# A helical minibinder on a Knr4/Smi1-like domain

A tyrosine on a helix marked one side of the binding site, with glycine-rich loops on the other. The target was a Knr4/Smi1-like domain-containing protein from Flavobacteriaceae, and its partner was a 64-residue minibinder. All structures were computed, and the binding outcomes were inferred from them rather than measured.

Target sequence: MKKITLELQEKKVTLNEINSFEKEYGFKLINSYKSFLTENNGGVPIENIFWDGNIASGVSVFFPLKYGKNSLENTISYLHREDALPKTYFPFASTGGASIYAFSMKKENFGEVYIFNFDGSEPFKITNSFEEFIESLEIDE

Starting binder: SDEEKREIIEKYLKVVEEALEELGDKVSPEKRALVEAFKNSKEKDLDKKIKMVKFLAFLIQFLN

Modelled complex:
Amino acid sequence: MKKITLELQEKKVTLNEINSFEKEYGFKLINSYKSFLTENNGGVPIENIFWDGNIASGVSVFFPLKYGKNSLENTISYLHREDALPKTYFPFASTGGASIYAFSMKKENFGEVYIFNFDGSEPFKITNSFEEFIESLEIDE
Amino acid sequence: SDEEKREIIEKYLKVVEEALEELGDKVSPEKRALVEAFKNSKEKDLDKKIKMVKFLAFLIQFLN
Repeated sequence: MKKITLELQEKKVTLNEINSFEKEYGFKLINSYKSFLTENNGGVPIENIFWDGNIASGVSVFFPLKYGKNSLENTISYLHREDALPKTYFPFASTGGASIYAFSMKKENFGEVYIFNFDGSEPFKITNSFEEFIESLEIDE
Repeated sequence: SDEEKREIIEKYLKVVEEALEELGDKVSPEKRALVEAFKNSKEKDLDKKIKMVKFLAFLIQFLN
């Protein structure tokens, strides 16, 4: 998985803190995403465009664990409580517009990355994995 | 009922508009445009509109 650069990160978190979050919220997270979180706790990617040769989509911010108004805890609690995002999907980043990126937590498509749109259009899968998602991030130019 | 769903939509739209007023210039023109697009939306499915306005409330309050 390539390295990307996140600005405006929150305080770093440990693997133990991530494991505690999994227990408290009832999620089993993808190993590559957990490693990513230990290295980059939230922030704004310089590589801010997802591009796979067909779909282009912005990546505005990764949600941090524990810290920040847009923490994973606050984001998940709000979006799931309000039924704005199905509880079987884990939100991990924002496009900056009316959409977010989420992992499927369902058995049949676990770890696949989806865009959830809140402009009336249906969600759709963009990558098979978090690794593929990160590999597809490019600098806007 | 459809009436109850319309009331939920109006309630959350008021939350969004109050947040926009409170935050002022801290809210980007792009986010303001999303709110206007919602207000002008031709979406007929009230359950979808509820999800849309609840997400806008999240966007304005948490992502700035």

That tyrosine, the target's Y78, lay against F58 and F62 of the binder's third helix. The binder's F55 rested on target A98, I100 and F118, while its Y12 and K54 hydrogen-bonded to target E82. Each round mutated the baseline, the best design up to that point.

## The third helix and the target's tyrosine

Round 1 introduced L to A at position 59 and Q to E at position 61, and predicted binding held steady. The binder's L59 had grazed target G97, whereas alanine settled against A98. Position 61 only brushed target K69 either way. Binder E30 and K31 gained hydrogen bonds to the target's G96–G97 backbone, but F55 left A98. Neither mutation was kept.

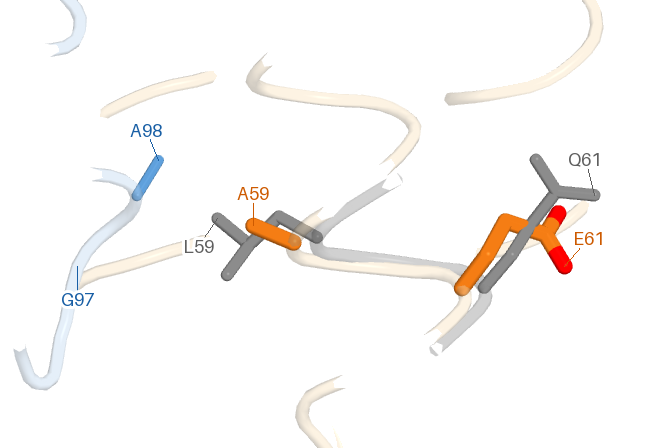
L to A at position 59 and Q to E at position 61, with target G97 and A98; old side chains are gray, new ones orange and target residues blue. The close-ups each come from a single predicted structure, whose polar contacts are dashed; the text follows the consensus of the predictions, so the two can differ.

Once round 2 changed F to N at position 58 and F to A at position 62, the modelled grip was far looser. The rings had covered target N74, T75, Y78 and L79, and the variant could not be placed reliably. Lost nonpolar surface was a likely cause, though neither mutation could be blamed alone.

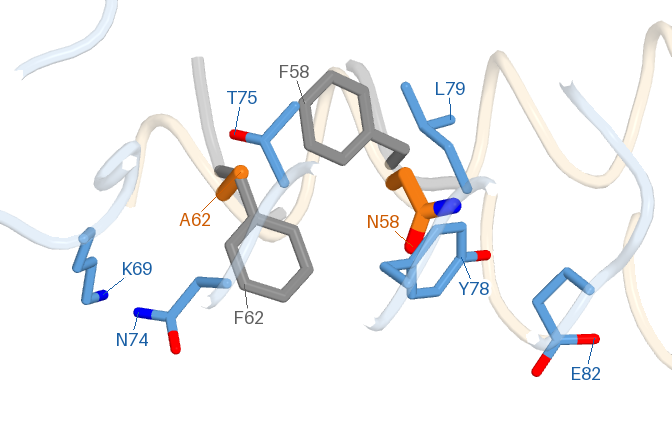
F to N at position 58 and F to A at position 62, laid onto the earlier pose, near target N74, T75, Y78 and L79.

In silico, F to Y at position 62 left affinity about the same in round 3. The new ring stayed on target Y78 and exchanged N74 for K69, apparently an even trade. The baseline stood.

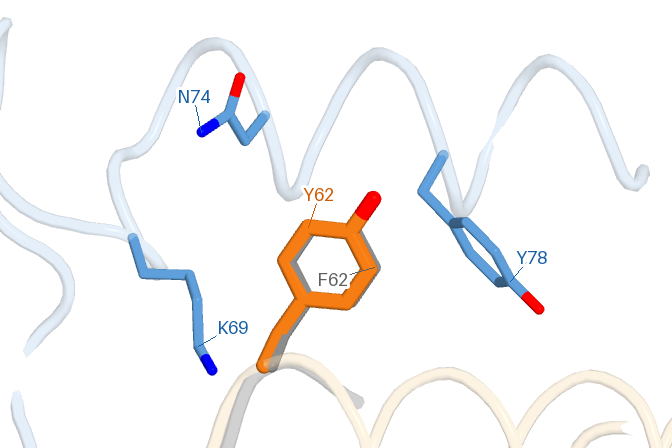
F to Y at position 62, with target K69, N74 and Y78.

## The rim beside the target's loops

Round 4 brought L to E at position 34, in the second helix, and looser predicted binding. Leucine had packed against target G97 and A98; glutamate kept only A98. Although binder F55 and L59 gained packing, a charged group without a hydrogen-bond partner may have been costly here. It was discarded.

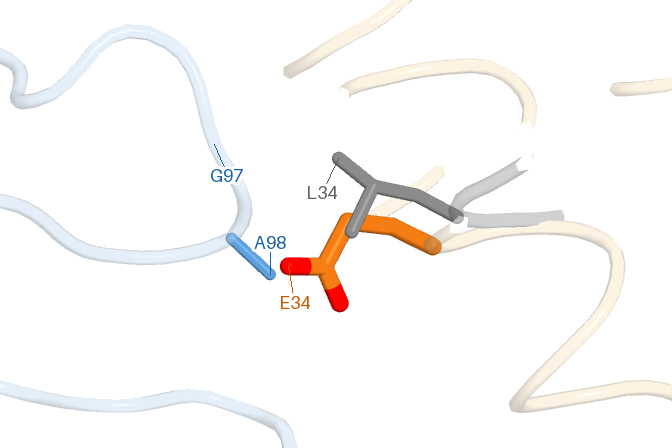
L to E at position 34, with target G97 and A98.

With F to L at position 55 and L to A at position 59, round 5 was predicted to grip far more tightly. The leucine only lightly touched a broad hollow that included target L79, A84, I100 and F118, and the alanine packed against A98. Binder E30 reached G96 and hydrogen-bonded to the G97 backbone, while K54 lost its E82 salt bridge and its hydrogen bond to Y78. Smaller side chains perhaps let the helices seat better, although the alanine had brought no gain with its round 1 partner. Both mutations entered the baseline.

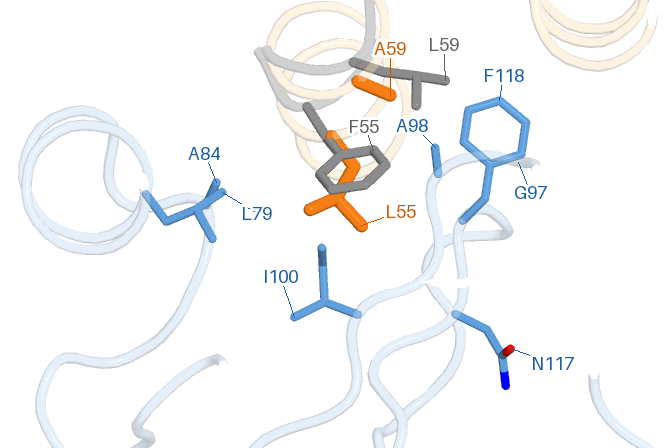
F to L at position 55 and L to A at position 59, with target L79, A84, A98, I100 and F118.

In round 6, K to N at position 48, on the third helix, lowered computed affinity. Lysine had skimmed target D119 and G120, and asparagine skimmed only G120. Such faint contacts explained little, though attraction to the acidic D119 may have been lost.

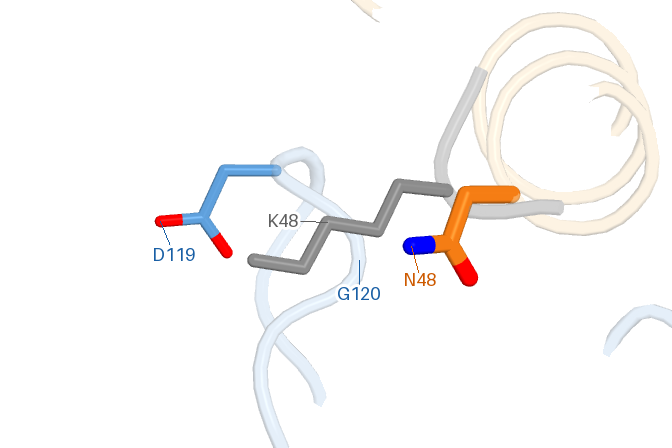
K to N at position 48, with target D119 and G120.

## Side chains along the contact face

Introducing F to V at position 62 in round 7 gave far looser predicted binding. Valine kept target Y78 and met N70 but gave up K69 and N74, and binder K54 left target A84. A short, branched side chain probably could not replace the ring's broad face.

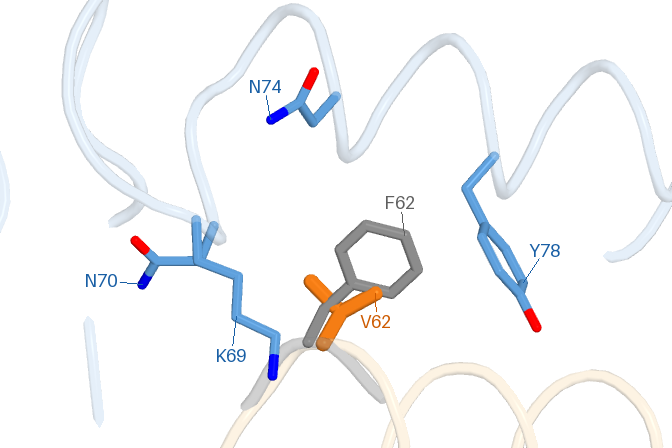
F to V at position 62, with target K69, N70, N74 and Y78.

Once E to S at position 30 and L to F at position 56 were made in round 8, the modelled grip weakened greatly. Serine lost the glutamate's hold on target G96 and G97. Phenylalanine added A98 to the leucine's F118 contact, while binder M52 slipped off F118. Lost reach or added crowding could have been responsible.

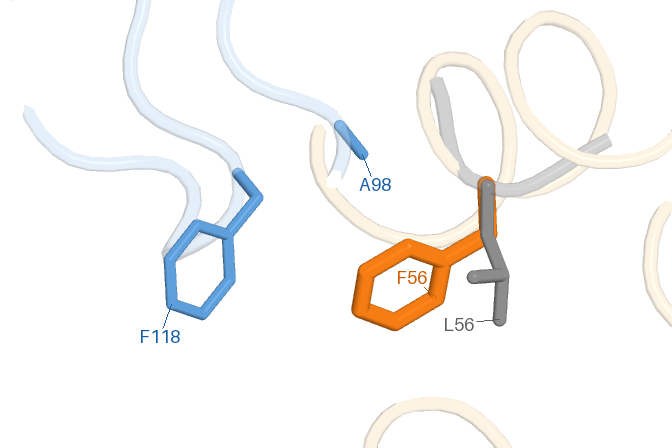
L to F at position 56, with target A98 and F118.

In round 9, K to E at position 48 and A to R at position 59 sharply lowered computed affinity. No dependable bound arrangement emerged. Glutamate might have repelled target D119, and arginine might have been too large where alanine had met A98; the two effects were not separated.

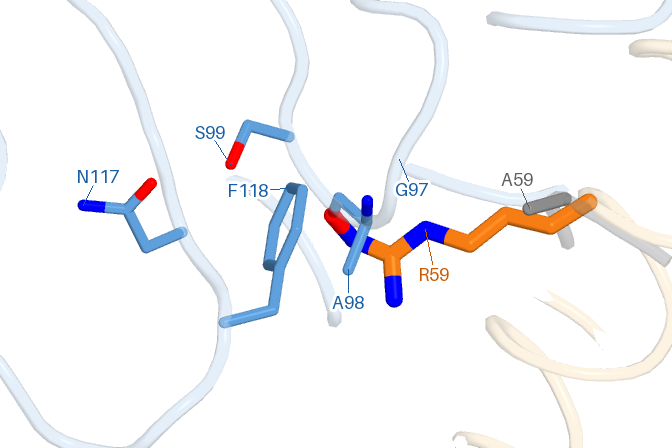
A to R at position 59, near target G97, A98 and F118.

## The second helix against the glycine loop

Round 10 introduced E to T at position 30 and F to Y at position 38, with steady predicted binding. Threonine merely grazed target G96 and lost the G97 hydrogen bond. Tyrosine turned a faint touch on target F118 into packing, which binder L55 also gained. Gains may have offset losses, and the baseline remained.

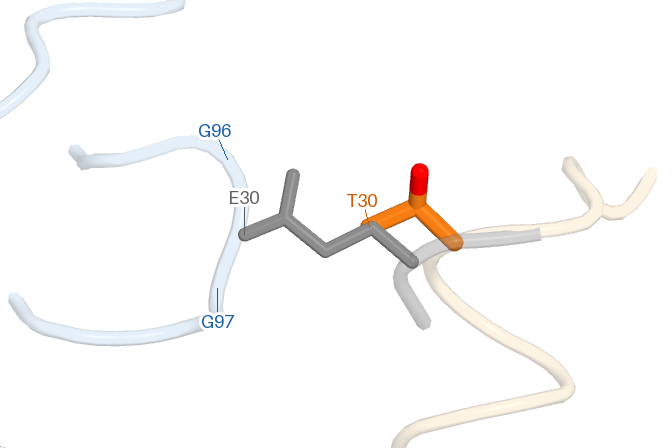
E to T at position 30, with target G96 and G97.

With E to Q at position 30 and F to W at position 38, round 11 gripped more loosely in the model. Glutamine still lay on target G96 and G97 without the hydrogen bond, and tryptophan packed on F118. Round 10 had tolerated losing that bond, so its absence alone was an incomplete explanation.

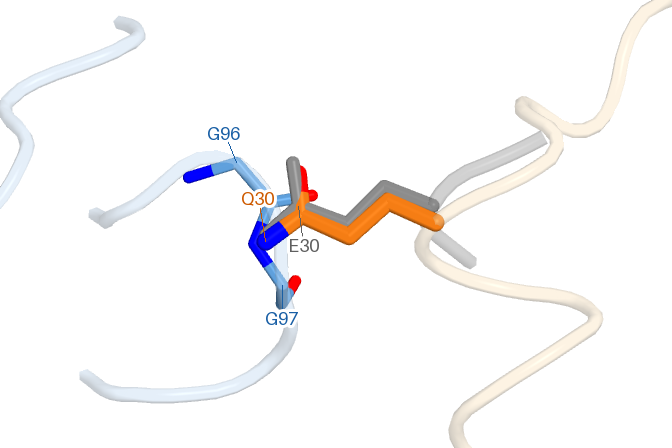
E to Q at position 30, with target G96 and G97.

## The aromatic patch

In silico, round 12's L to F at position 55 and F to T at position 58 cut affinity severely. The binder's F58 had been nested among target F63, T75, Y78, L79 and I100, and the variant had no trustworthy placement. Removing that ring was a plausible cause, but restored bulk at 55 could also have contributed.

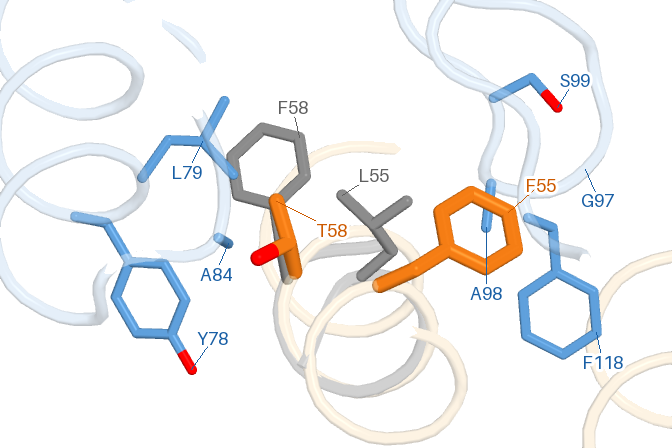
L to F at position 55 and F to T at position 58, laid onto the earlier pose, near target Y78, L79, A98 and F118.

Introducing F to Y at position 58 in round 13 loosened predicted binding. Tyrosine gained a hydrogen bond to target T75 but lost contact with F63. The bond apparently did not repay the cost of fitting a hydroxyl into a largely nonpolar pocket.

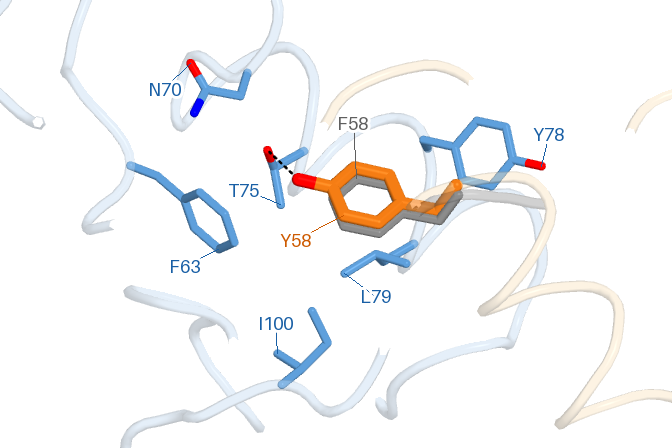
F to Y at position 58, with target F63, T75, Y78, L79 and I100.

Once round 14 made E to Q at position 30 and F to L at position 62, the computed grip was weaker. Glutamine again lacked the hydrogen bond to target G97, and leucine kept N74 while losing K69 and Y78. Either change could have mattered.

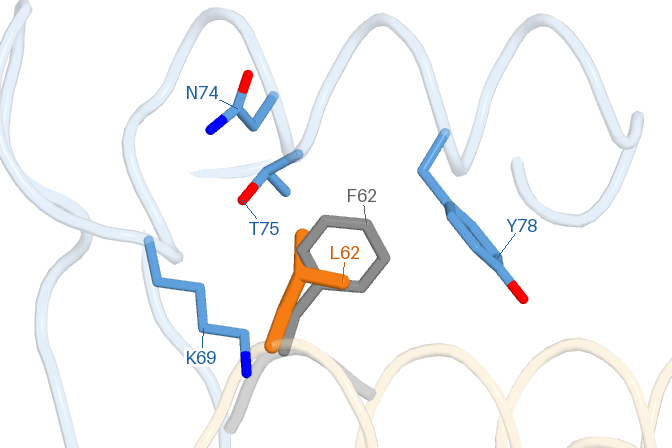
F to L at position 62, with target K69, N74, T75 and Y78.

In round 15, F to M at position 62 lowered modelled affinity. Methionine retained target K69 and N74 but missed Y78. Since valine had touched Y78 and still fared poorly, the position seemed to need an aromatic ring as well as that contact.

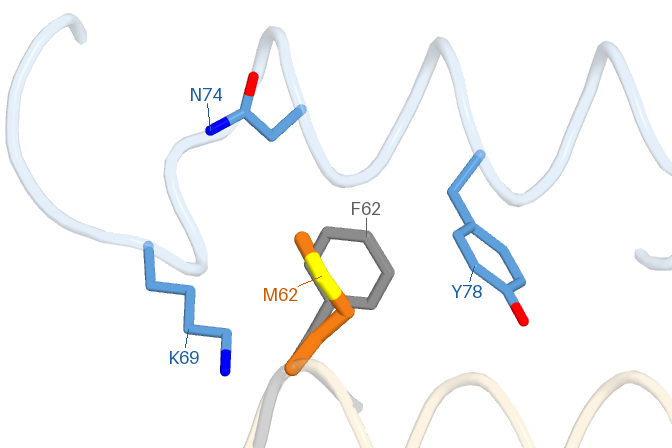
F to M at position 62, with target K69, N74 and Y78.

## The two flanks of the site

Round 16 introduced L to E at position 34 again, and predicted binding tightened. Glutamate preserved the leucine's packing on target G97 and F118 and added a hydrogen bond to the A98 backbone. Binder S28 bonded to the G96 backbone and K31 packed on G97, though M52, K54 and Q61 lost contacts. Unlike in round 4, the smaller residues at 55 and 59 had perhaps brought a backbone partner within reach. The mutation was carried forward.

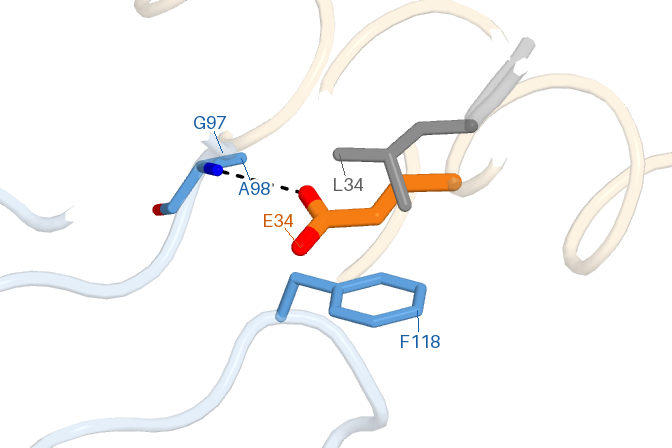
L to E at position 34, with target G97, A98 and F118.

With F to Y at position 62, round 17 was expected to grip about as tightly as the baseline. The ring again kept target K69 and Y78 while losing N74, and binder M52 regained F118. The mutation was not kept.

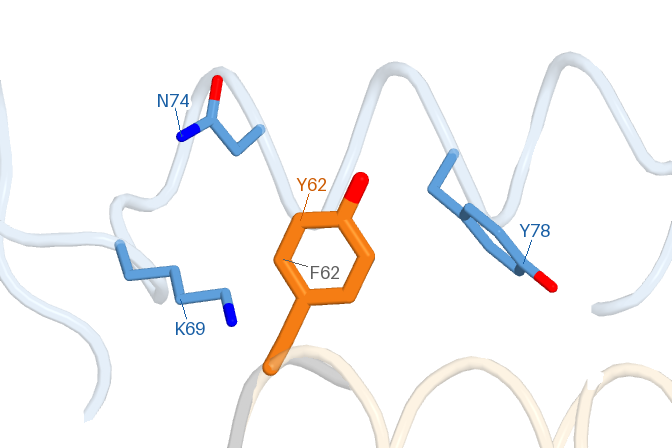
F to Y at position 62, with target K69, N74 and Y78.

## The whole interface

The best design came from round 16 and carried E34, L55 and A59. Its interface was confidently modelled, and its predicted binding was far stronger than that of the starting binder.

Final binder: SDEEKREIIEKYLKVVEEALEELGDKVSPEKRAEVEAFKNSKEKDLDKKIKMVKLLAFAIQFLN

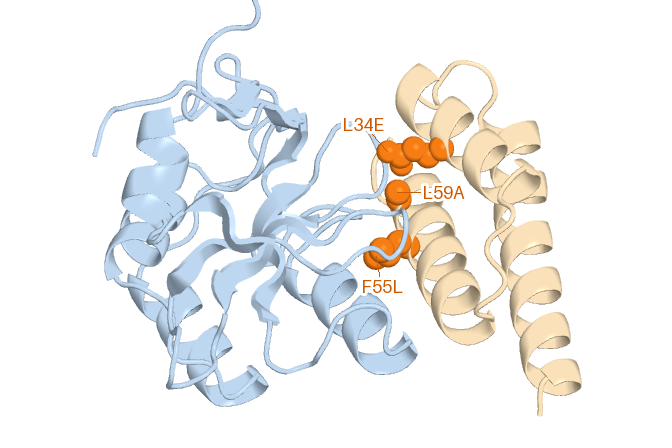
The final complex, with the target pale blue, the binder pale orange and the side chains that differ from the start as orange spheres.

The predictions favored two aromatic anchors on the binder: phenylalanine at 58, in the pocket beside target Y78, and phenylalanine or tyrosine at 62. They favored leucine at 55 together with alanine at 59 and, in that setting, glutamate at 34 to bond with the target's A98 backbone. Binder S28, E30 and K31 lined the glycine loop, although threonine at 30 was tolerated alongside tyrosine at 38. Lysine was preferred at 48, near target D119, while binder Y12 and K54 held target E82 without being varied.

The predictions argued against a hydroxyl at 58 and nonaromatic residues at 62. Added bulk at 55, 56 or 59 was also suspect, though it was only tried in paired mutations.